User: How does this 76-residue minibinder sit on its target, a bacterial short-chain dehydrogenase/reductase (SDR)?

Target: MAPRFAQSGSGSIVNLGSVVGLAPEFGMSVYGATKAYVLFLSQGMNVELAPKGVYVQAVLPAATRTEIWERAGIDLNTIAEVMDVDELVDAALVGYDRREQVTIPPLHVAGRWDSLDEARQGLLSDIRQAQAAERYRPQA

Starting binder: GLTFEIDAEYFGDGRVIATVRDENGNELSVYVSITDFFLATIYAVYEGPNARDLLREAMKFMIEKDEELRAEFERQ

Computed backbone of the complex, before any changes:
Amino acid sequence: MAPRFAQSGSGSIVNLGSVVGLAPEFGMSVYGATKAYVLFLSQGMNVELAPKGVYVQAVLPAATRTEIWERAGIDLNTIAEVMDVDELVDAALVGYDRREQVTIPPLHVAGRWDSLDEARQGLLSDIRQAQAAERYRPQA
Amino acid sequence: GLTFEIDAEYFGDGRVIATVRDENGNELSVYVSITDFFLATIYAVYEGPNARDLLREAMKFMIEKDEELRAEFERQ
């Protein structure tokens, strides 16, 4: 789909995820699952493309005010926090300029994402095992 | 301001493919799809003098189309 980026050694890709992909608690299971897939794909693309000089950004918004909501007659007063699309794009561009791999405009405490990602990576050294963990084995 | 043109093609299988161009011929591509797991992406191969503004317009288009397709999916 983007072999031209890999061949040129430059360029960027911006993928649109969602905070819904981080939290099944929002109750949007199918949409959330697909946005979780997009985030995983974006991070995998960075592993593959960054050595070839291609930057890949994942942008994870929450609720966003767009003209579609107004045309559909959706009452935005029933949604507590809705970010204007221009504000969202401005934030995404700040993350882009900083070459962030994951930009989460509504996340006001930046360190929370870093802590989550660090915890995830901590699992990697533990899961490369030929035997099940002792807690799952019958009496030895 | 700069003037931008968005040339979008809508496919019957829930895909939208667009090219966003500035007045100097610089361009980038936007892809949004229900059938491809709600993938919404921008391919910016070229970074010309208007790259920031071009990317801004492409991001707005992508966000709006992703929301439009999501709303349409939920009605079904």
């Amino acid at each position: 789909m983007a072999p031209r980026f890999a061949q040129s050694g430059s360029g960027s890709i911006v993928n649109l995820g969602s905070v819904v992909g981080l939290a099944p608690e929002f109750g949007m299971s199918v949409y959330g699952a697909t946005k979780a897939y997009v985030l995983f794909l974006s991070q995998g693309m960075n592993v593959e493309l960054a050595p070839k000089g291609v930057y890949v950004q994942a942008v994870l918004p929450a609720a966003t005010r767009t003209e579609i909501w107004e045309r559909a007659g959706i009452d935005l007063n029933t949604i507590a926090e809705v970010m204007d699309v221009d504000e969202l794009v401005d934030a995404a561009l700040v993350g882009y300029d900083r070459r962030e791999q994951v930009t989460i405009p509504p996340l006001h405490v930046a360190g929370r994402w870093d802590s989550l990602d660090e915890a995830r990576q901590g699992l990697l050294s533990d899961i490369r095992q030929a035997q099940a963990a002792e807690r799952y084995r019958p009496q030895a | 301001g700069l003037t931008f043109e968005i040339d979008a093609e809508y496919f019957g299988d829930g895909r939208v493919i667009a090219t966003v161009r500035d007045e100097n011929g610089n361009e980038l591509s936007v892809y949004v799809s229900i059938t491809d797991f709600f993938l919404a992406t921008i391919y910016a191969v070229y970074e010309g003098p208007n790259a920031r503004d071009l990317l801004r317009e492409a991001m707005k288009f992508m966000i709006e189309k992703d929301e439009e397709l999501r709303a349409e999916f939920e009605r079904q």

Reply: The binder's fourth strand pairs with the backbone of target Ser12, Val14 and Leu16. Its first helix covers a hydrophobic patch including target Val85, Val89 and Leu93, bordered by salt bridges. All structures and binding outcomes here are computed predictions, not measurements.

User: The first step is A44L with V45P. Binder Ala44 pairs with target Ser12, and Val45 rests on target Phe5. Would you expect these changes to help engagement?

Reply: Yes, they are predicted to help, making this the incumbent, the best design so far. Leu44 keeps the backbone bond, while Pro45 grazes target Phe5, Ser8, Ser10 and Gly11. Proline may steady the strand's end, though either change could be responsible.

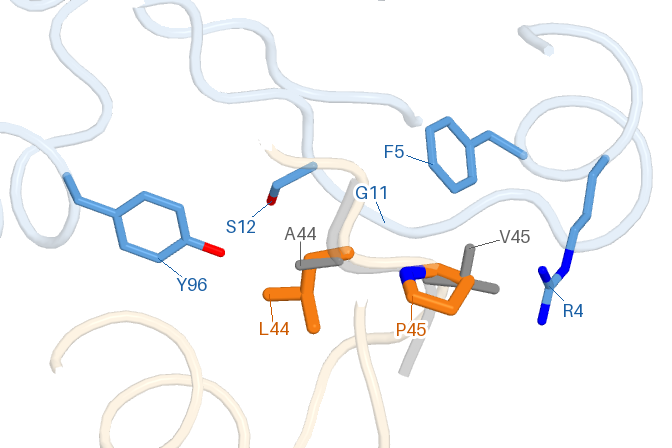
A44L and V45P (old side chains gray, new orange) beside target Phe5, Gly11 and Ser12 (blue). Only one of the repeated predictions is pictured each time, with dashes for its possible hydrogen bonds; the description keeps to bonds found in a majority of the models.

User: Binder Thr41 hydrogen-bonds to target Val14 and Asn15. Estimate whether T41Y improves, impairs or maintains binding.

Reply: It likely maintains predicted binding, so the incumbent stays. Tyr41 lies against target Met1 and Asn15, perhaps offsetting the lost hydrogen bonds with packing.

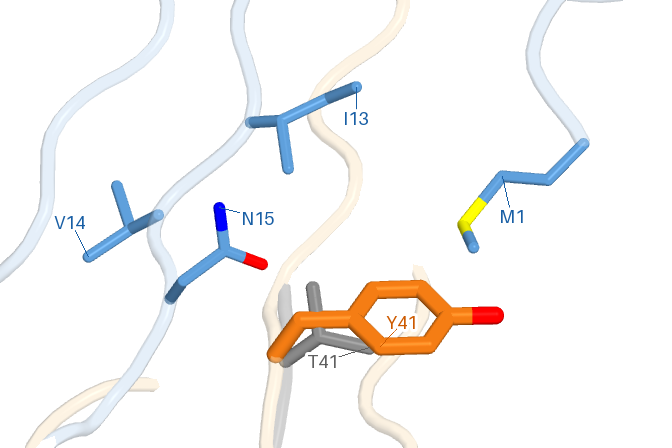
T41Y beside target Met1, Val14 and Asn15.

User: Binder Leu55 contacts target Leu93 and Tyr96, while Ile63 meets target Leu16, Val85 and Leu88. Hypothetically, would L55A with I63E make binding worse or better?

Reply: Worse, as modelled, so both are dropped. Ala55 only brushes target Leu93. Glu63 leaves target Leu16, keeps its other neighbors and hydrogen-bonds to target Thr64. Lost packing and a charge among hydrophobic residues could each be costly.

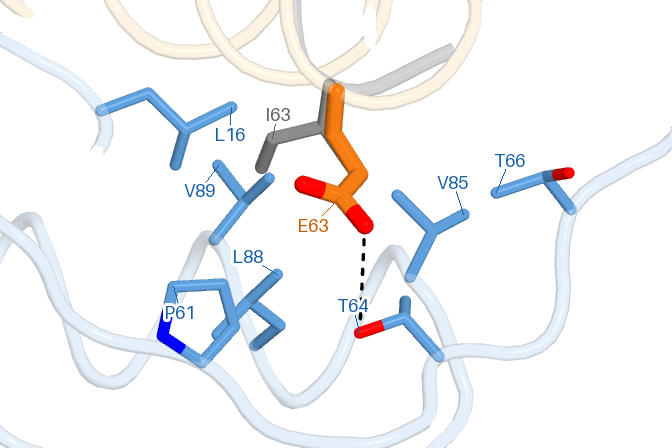
I63E among target Leu16, Thr64, Val85 and Leu88.

User: Binder Phe38 touches target Tyr31 and Thr34, its backbone bonding to Lys35, and binder Pro45 skims target Phe5. Is F38A with P45F worse than the incumbent?

Reply: Yes, predicted binding is worse. Ala38 scarcely reaches target Thr34 and Val38, losing the backbone bond, while Phe45 meets target Met1, Arg4 and Phe5. Binder Glu64 also nears the like-charged target Glu67. The missing bond or a looser loop without proline may explain it.

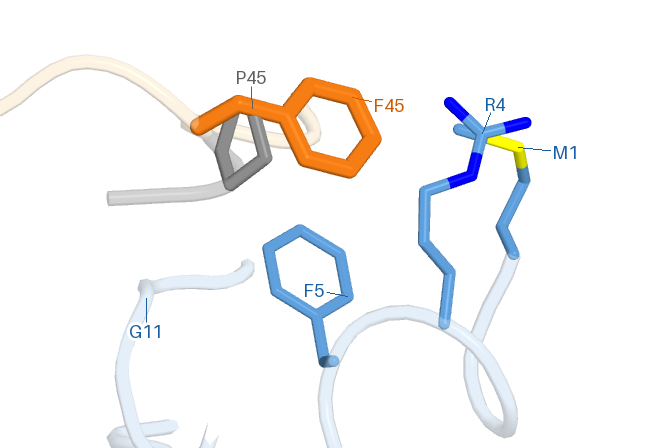
P45F beside target Met1, Arg4 and Phe5.

User: Binder Phe37 rests on target Thr34 and Tyr37, and Leu44 pairs with target Ser12. Predict the consequence of F37M with L44Q.

Reply: Weaker engagement is expected, so neither is kept. Met37 and Gln44 preserve those same contacts, which leaves the decline unexplained.

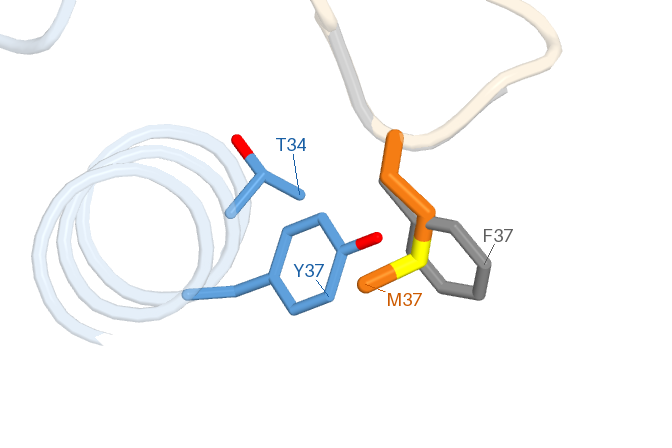
F37M against target Thr34 and Tyr37.

User: Binder Thr41 bonds to target Val14 and Asn15, and Pro45 lightly touches target Phe5. Would T41K with P45E disrupt binding?

Reply: Yes, predicted binding suffers. Lys41 touches target Asn15 without either hydrogen bond, while Glu45 contacts target Phe5 and forms a salt bridge with target Arg4. Since T41Y sheds those bonds harmlessly, the new charges or the loss of proline seem likelier causes.

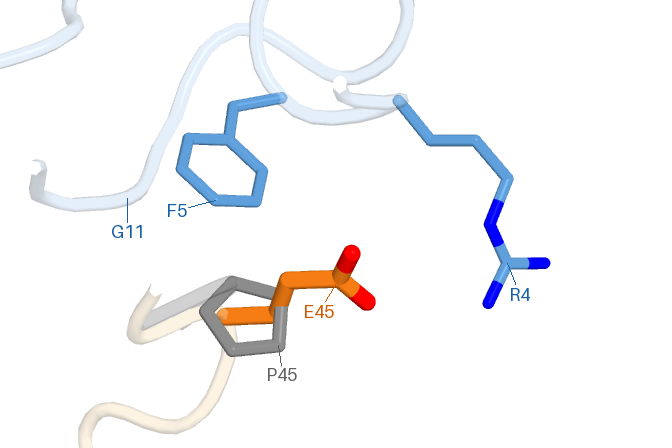
P45E near target Arg4, Phe5 and Gly11.

User: Binder Leu39 grazes target Val38 and Leu41, while binder Glu57 has no lasting contact. Would you expect L39R with E57V to help?

Reply: Yes, the pair is predicted to help and joins the incumbent. Arg39 lies against target Tyr37, while Val57 still lacks a stable partner. Arginine suits aromatic neighbors, but an indirect effect of valine could also contribute.

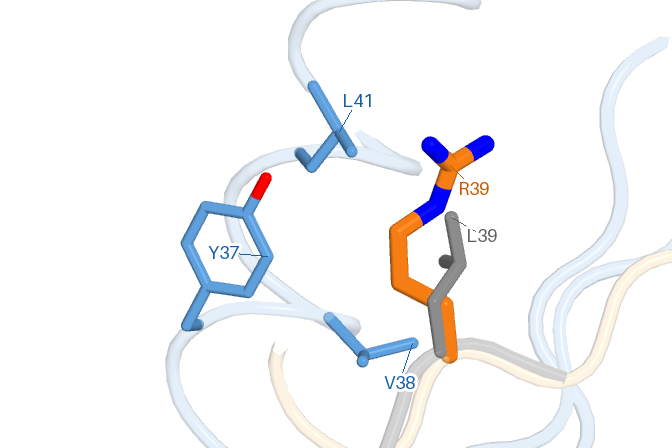
L39R beside target Tyr37, Val38 and Leu41.

User: Binder Glu74 just reaches target Met28. What is your estimate for E74D?

Reply: It likely maintains modelled binding and is not adopted. The shorter Asp74 makes no persistent contact, and hydrogen bonds from binder Asp66 to target Tyr31 and binder Glu67 to target Trp69 disappear. These contacts apparently matter little.

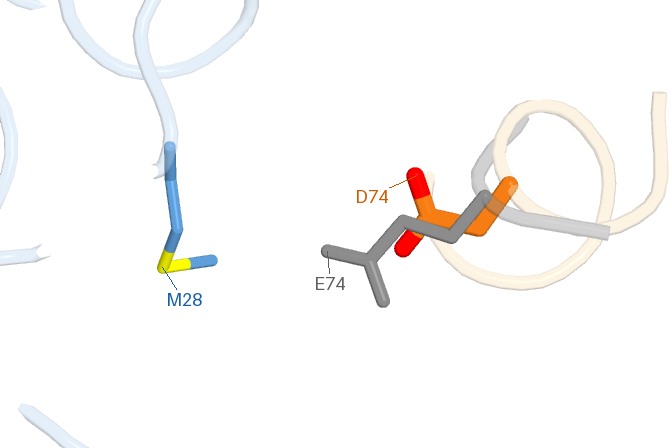
E74D near target Met28.

User: Binder Phe37 leans on target Thr34 and Tyr37, and binder Glu67 bonds to target Trp69. Would F37T with E67M make binding worse or better?

Reply: Neither, by prediction, so the incumbent stands. Thr37 keeps both neighbors, and Met67 settles against target Thr66. Binder Arg39 leaves target Tyr37, and binder Asp66 loses its bond to target Tyr31. Neither replaced side chain seems essential.

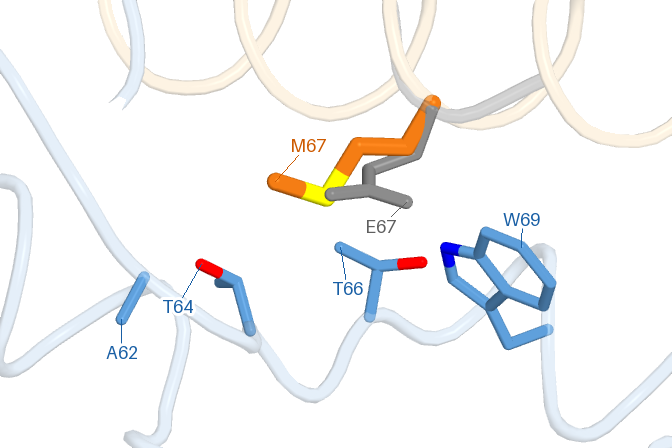
E67M near target Thr64, Thr66 and Trp69.

User: Binder Ala40 pairs with and touches target Leu16. Binder Arg56 lies across target Val89 and Leu93, with a salt bridge to Asp90. Is A40Y with R56W worse than the incumbent?

Reply: Yes, it is predicted to be far worse. Tyr40 retains alanine's contacts. Trp56 touches target Asp86, Val89 and Leu93, with a hydrogen bond replacing the salt bridge. Binder Arg39 and Leu44 lose packing, though binder Arg70 gains target Met28. Crowding along the strand, the lost charge pair, or both may be responsible.

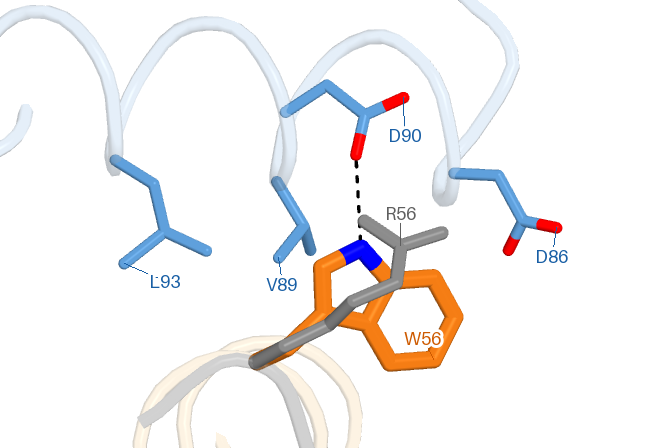
R56W among target Asp86, Val89, Asp90 and Leu93.

User: Binder Glu67 hydrogen-bonds to target Trp69. Predict the consequence of E67D.

Reply: Probably no change in computed engagement, so glutamate stays. Asp67 bonds to both target Thr66 and Trp69. The extra bond may merely repay the cost of displacing water.

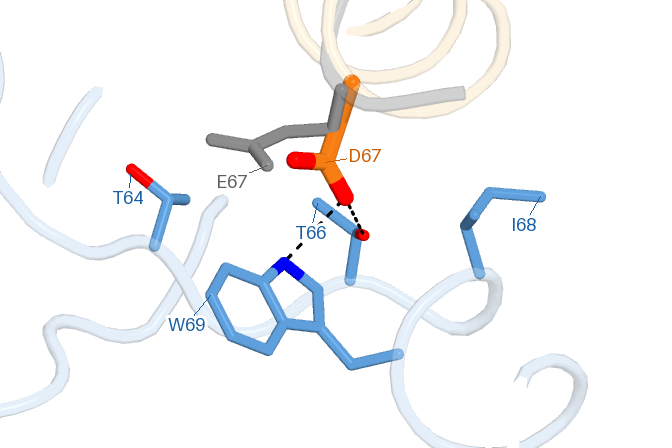
E67D beside target Thr66 and Trp69.

User: Binder Phe38 contacts target Tyr31, Thr34 and Lys35, and Arg39 meets target Tyr37. Would F38G with R39E disrupt binding?

Reply: No, predicted binding looks undisturbed, and the incumbent remains. Gly38 keeps only the backbone bond to target Lys35, and Glu39 has no regular partner. That bond may matter more than either side chain's packing, which cautions against crediting arginine alone for the earlier gain.

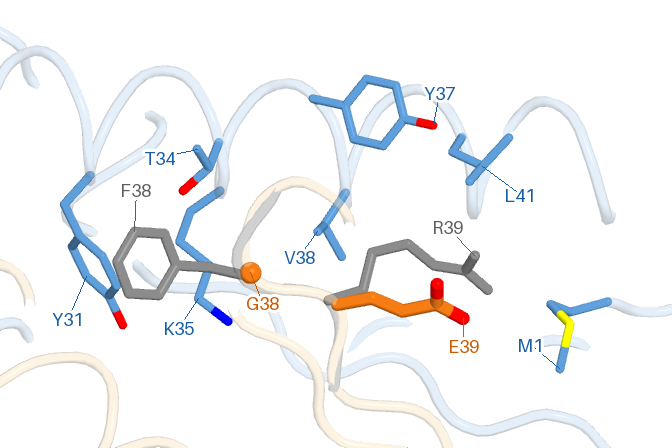
F38G and R39E near target Tyr31, Thr34, Lys35 and Tyr37.

User: Binder Ile42 pairs with and rests on target Val14. Binder Arg52 touches target Leu93 and forms a salt bridge with target Asp97. Would you expect I42Y with R52Y to help?

Reply: No, they are expected to hinder engagement greatly. Both tyrosines keep those neighbors, but the salt bridge goes, as do binder Arg39's packing and binder Asp66's bond to target Tyr31. A bulky ring may fit poorly beside target Val14, although this step cannot separate the changes.

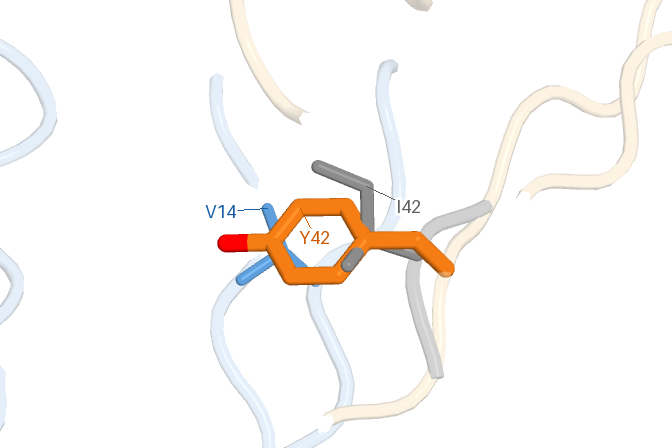
I42Y against target Val14.

User: Binder Thr41 bonds to target Asn15, and Tyr43 covers target Met1, Phe5 and Ile13. Estimate how T41I with Y43K affects binding.

Reply: It likely impairs predicted binding. Ile41 touches target Ile13 and Asn15, while Lys43 retains only target Phe5. Binder Leu44 and Pro45 also lose packing, suggesting that the aromatic ring may help seat this end of the strand.

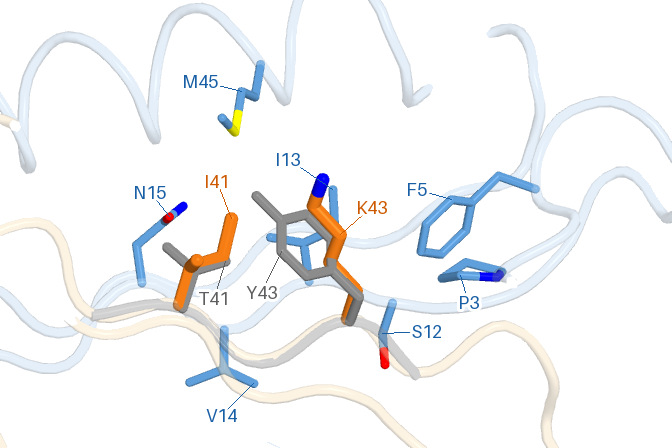
Y43K and T41I beside target Phe5, Ile13 and Asn15.

User: Binder Arg52 meets target Leu93 and Asp97, and Met62 touches target Leu16. Hypothetically, is R52M with M62V worse or better?

Reply: Neither, as modelled, so they are not carried forward. Met52 rests on target Leu93 and Tyr96, and Val62 still reaches target Leu16. Binder Arg39 gains target Leu41, while binder Leu44 loses packing and binder Glu67 its hydrogen bond. The salt bridge appears dispensable, pointing toward tyrosine's bulk in the I42Y and R52Y step.

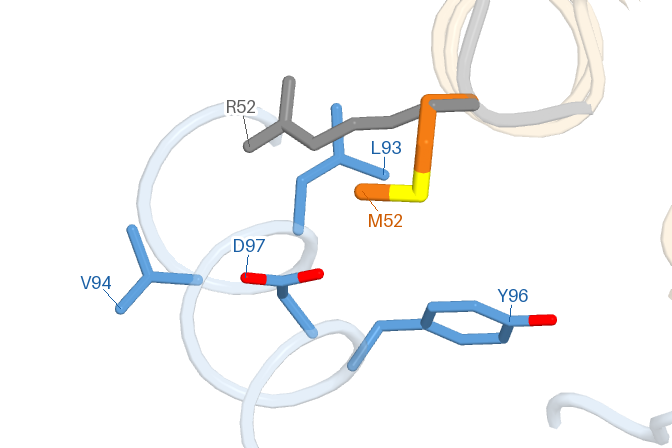
R52M among target Leu93, Tyr96 and Asp97.

User: Binder Phe38 sits against target Tyr31 and Thr34, with its backbone bonded to target Lys35. Is F38D worse than the incumbent?

Reply: No, it is predicted to bind better and becomes the incumbent. Asp38 preserves those contacts and adds a hydrogen bond to target Thr34, though binder Asp66 loses its bond to target Tyr31. The new bond, and perhaps negative charge near target Lys35, plausibly explains the gain.

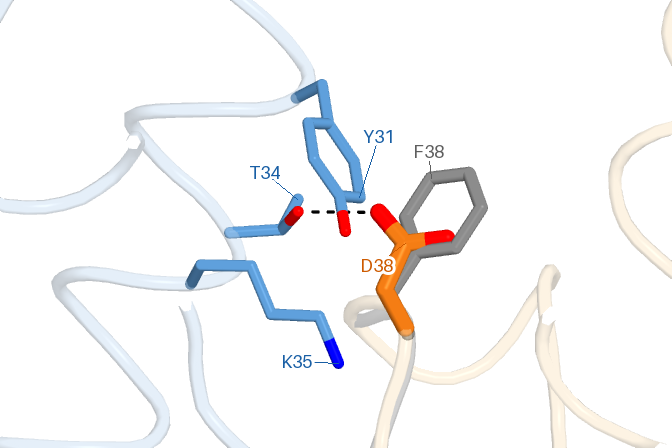
F38D beside target Tyr31, Thr34 and Lys35.

User: Which design ranks best overall?

Reply: The one carrying F38D, L39R, A44L, V45P and E57V. Its predicted binding is far better than the start's, with a confidently modelled interface.

Final binder: GLTFEIDAEYFGDGRVIATVRDENGNELSVYVSITDFDRATIYLPYEGPNARDLLRVAMKFMIEKDEELRAEFERQ

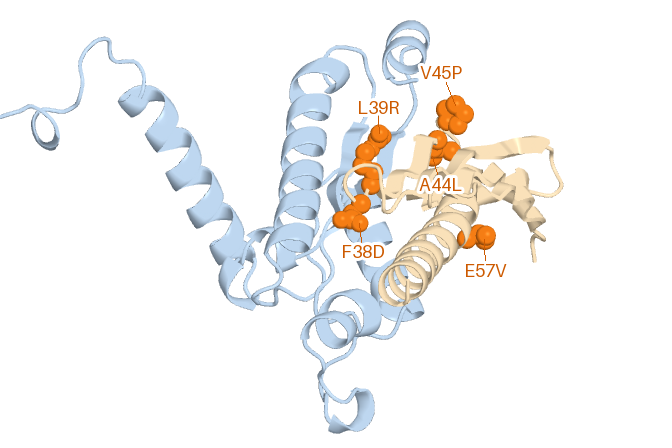
The final complex, with the target pale blue, the binder pale orange and side chains that differ from the start as orange spheres.

User: What does this target want from a binder?

Reply: The predictions favor a strand whose positions 40, 42 and 44 pair with target Leu16, Val14 and Ser12. On the binder, they favor small Ala40, aliphatic Ile42, aromatic Tyr43, and Leu44 followed by Pro45. Asp38, a short hydrogen-bond acceptor beside target Thr34, is the only gain traced to a single change, while Arg39 and Val57 are supported as a pair.

Along the binder's helix, the favored designs keep hydrophobic Leu55, Met59 and Ile63, with Arg56 and Lys60 facing target Asp90 and Asp86, though Met59 and Lys60 are never varied. Binder positions 37, 62, 67 and 74 look more tolerant.

The predictions disfavor large rings at binder positions 40, 42, 52 and 56, charge at 43 or 63, shrinking Leu55, and replacing Leu44 with glutamine or Pro45 with phenylalanine or glutamate. Each warning comes from paired changes, so individual blame remains an inference.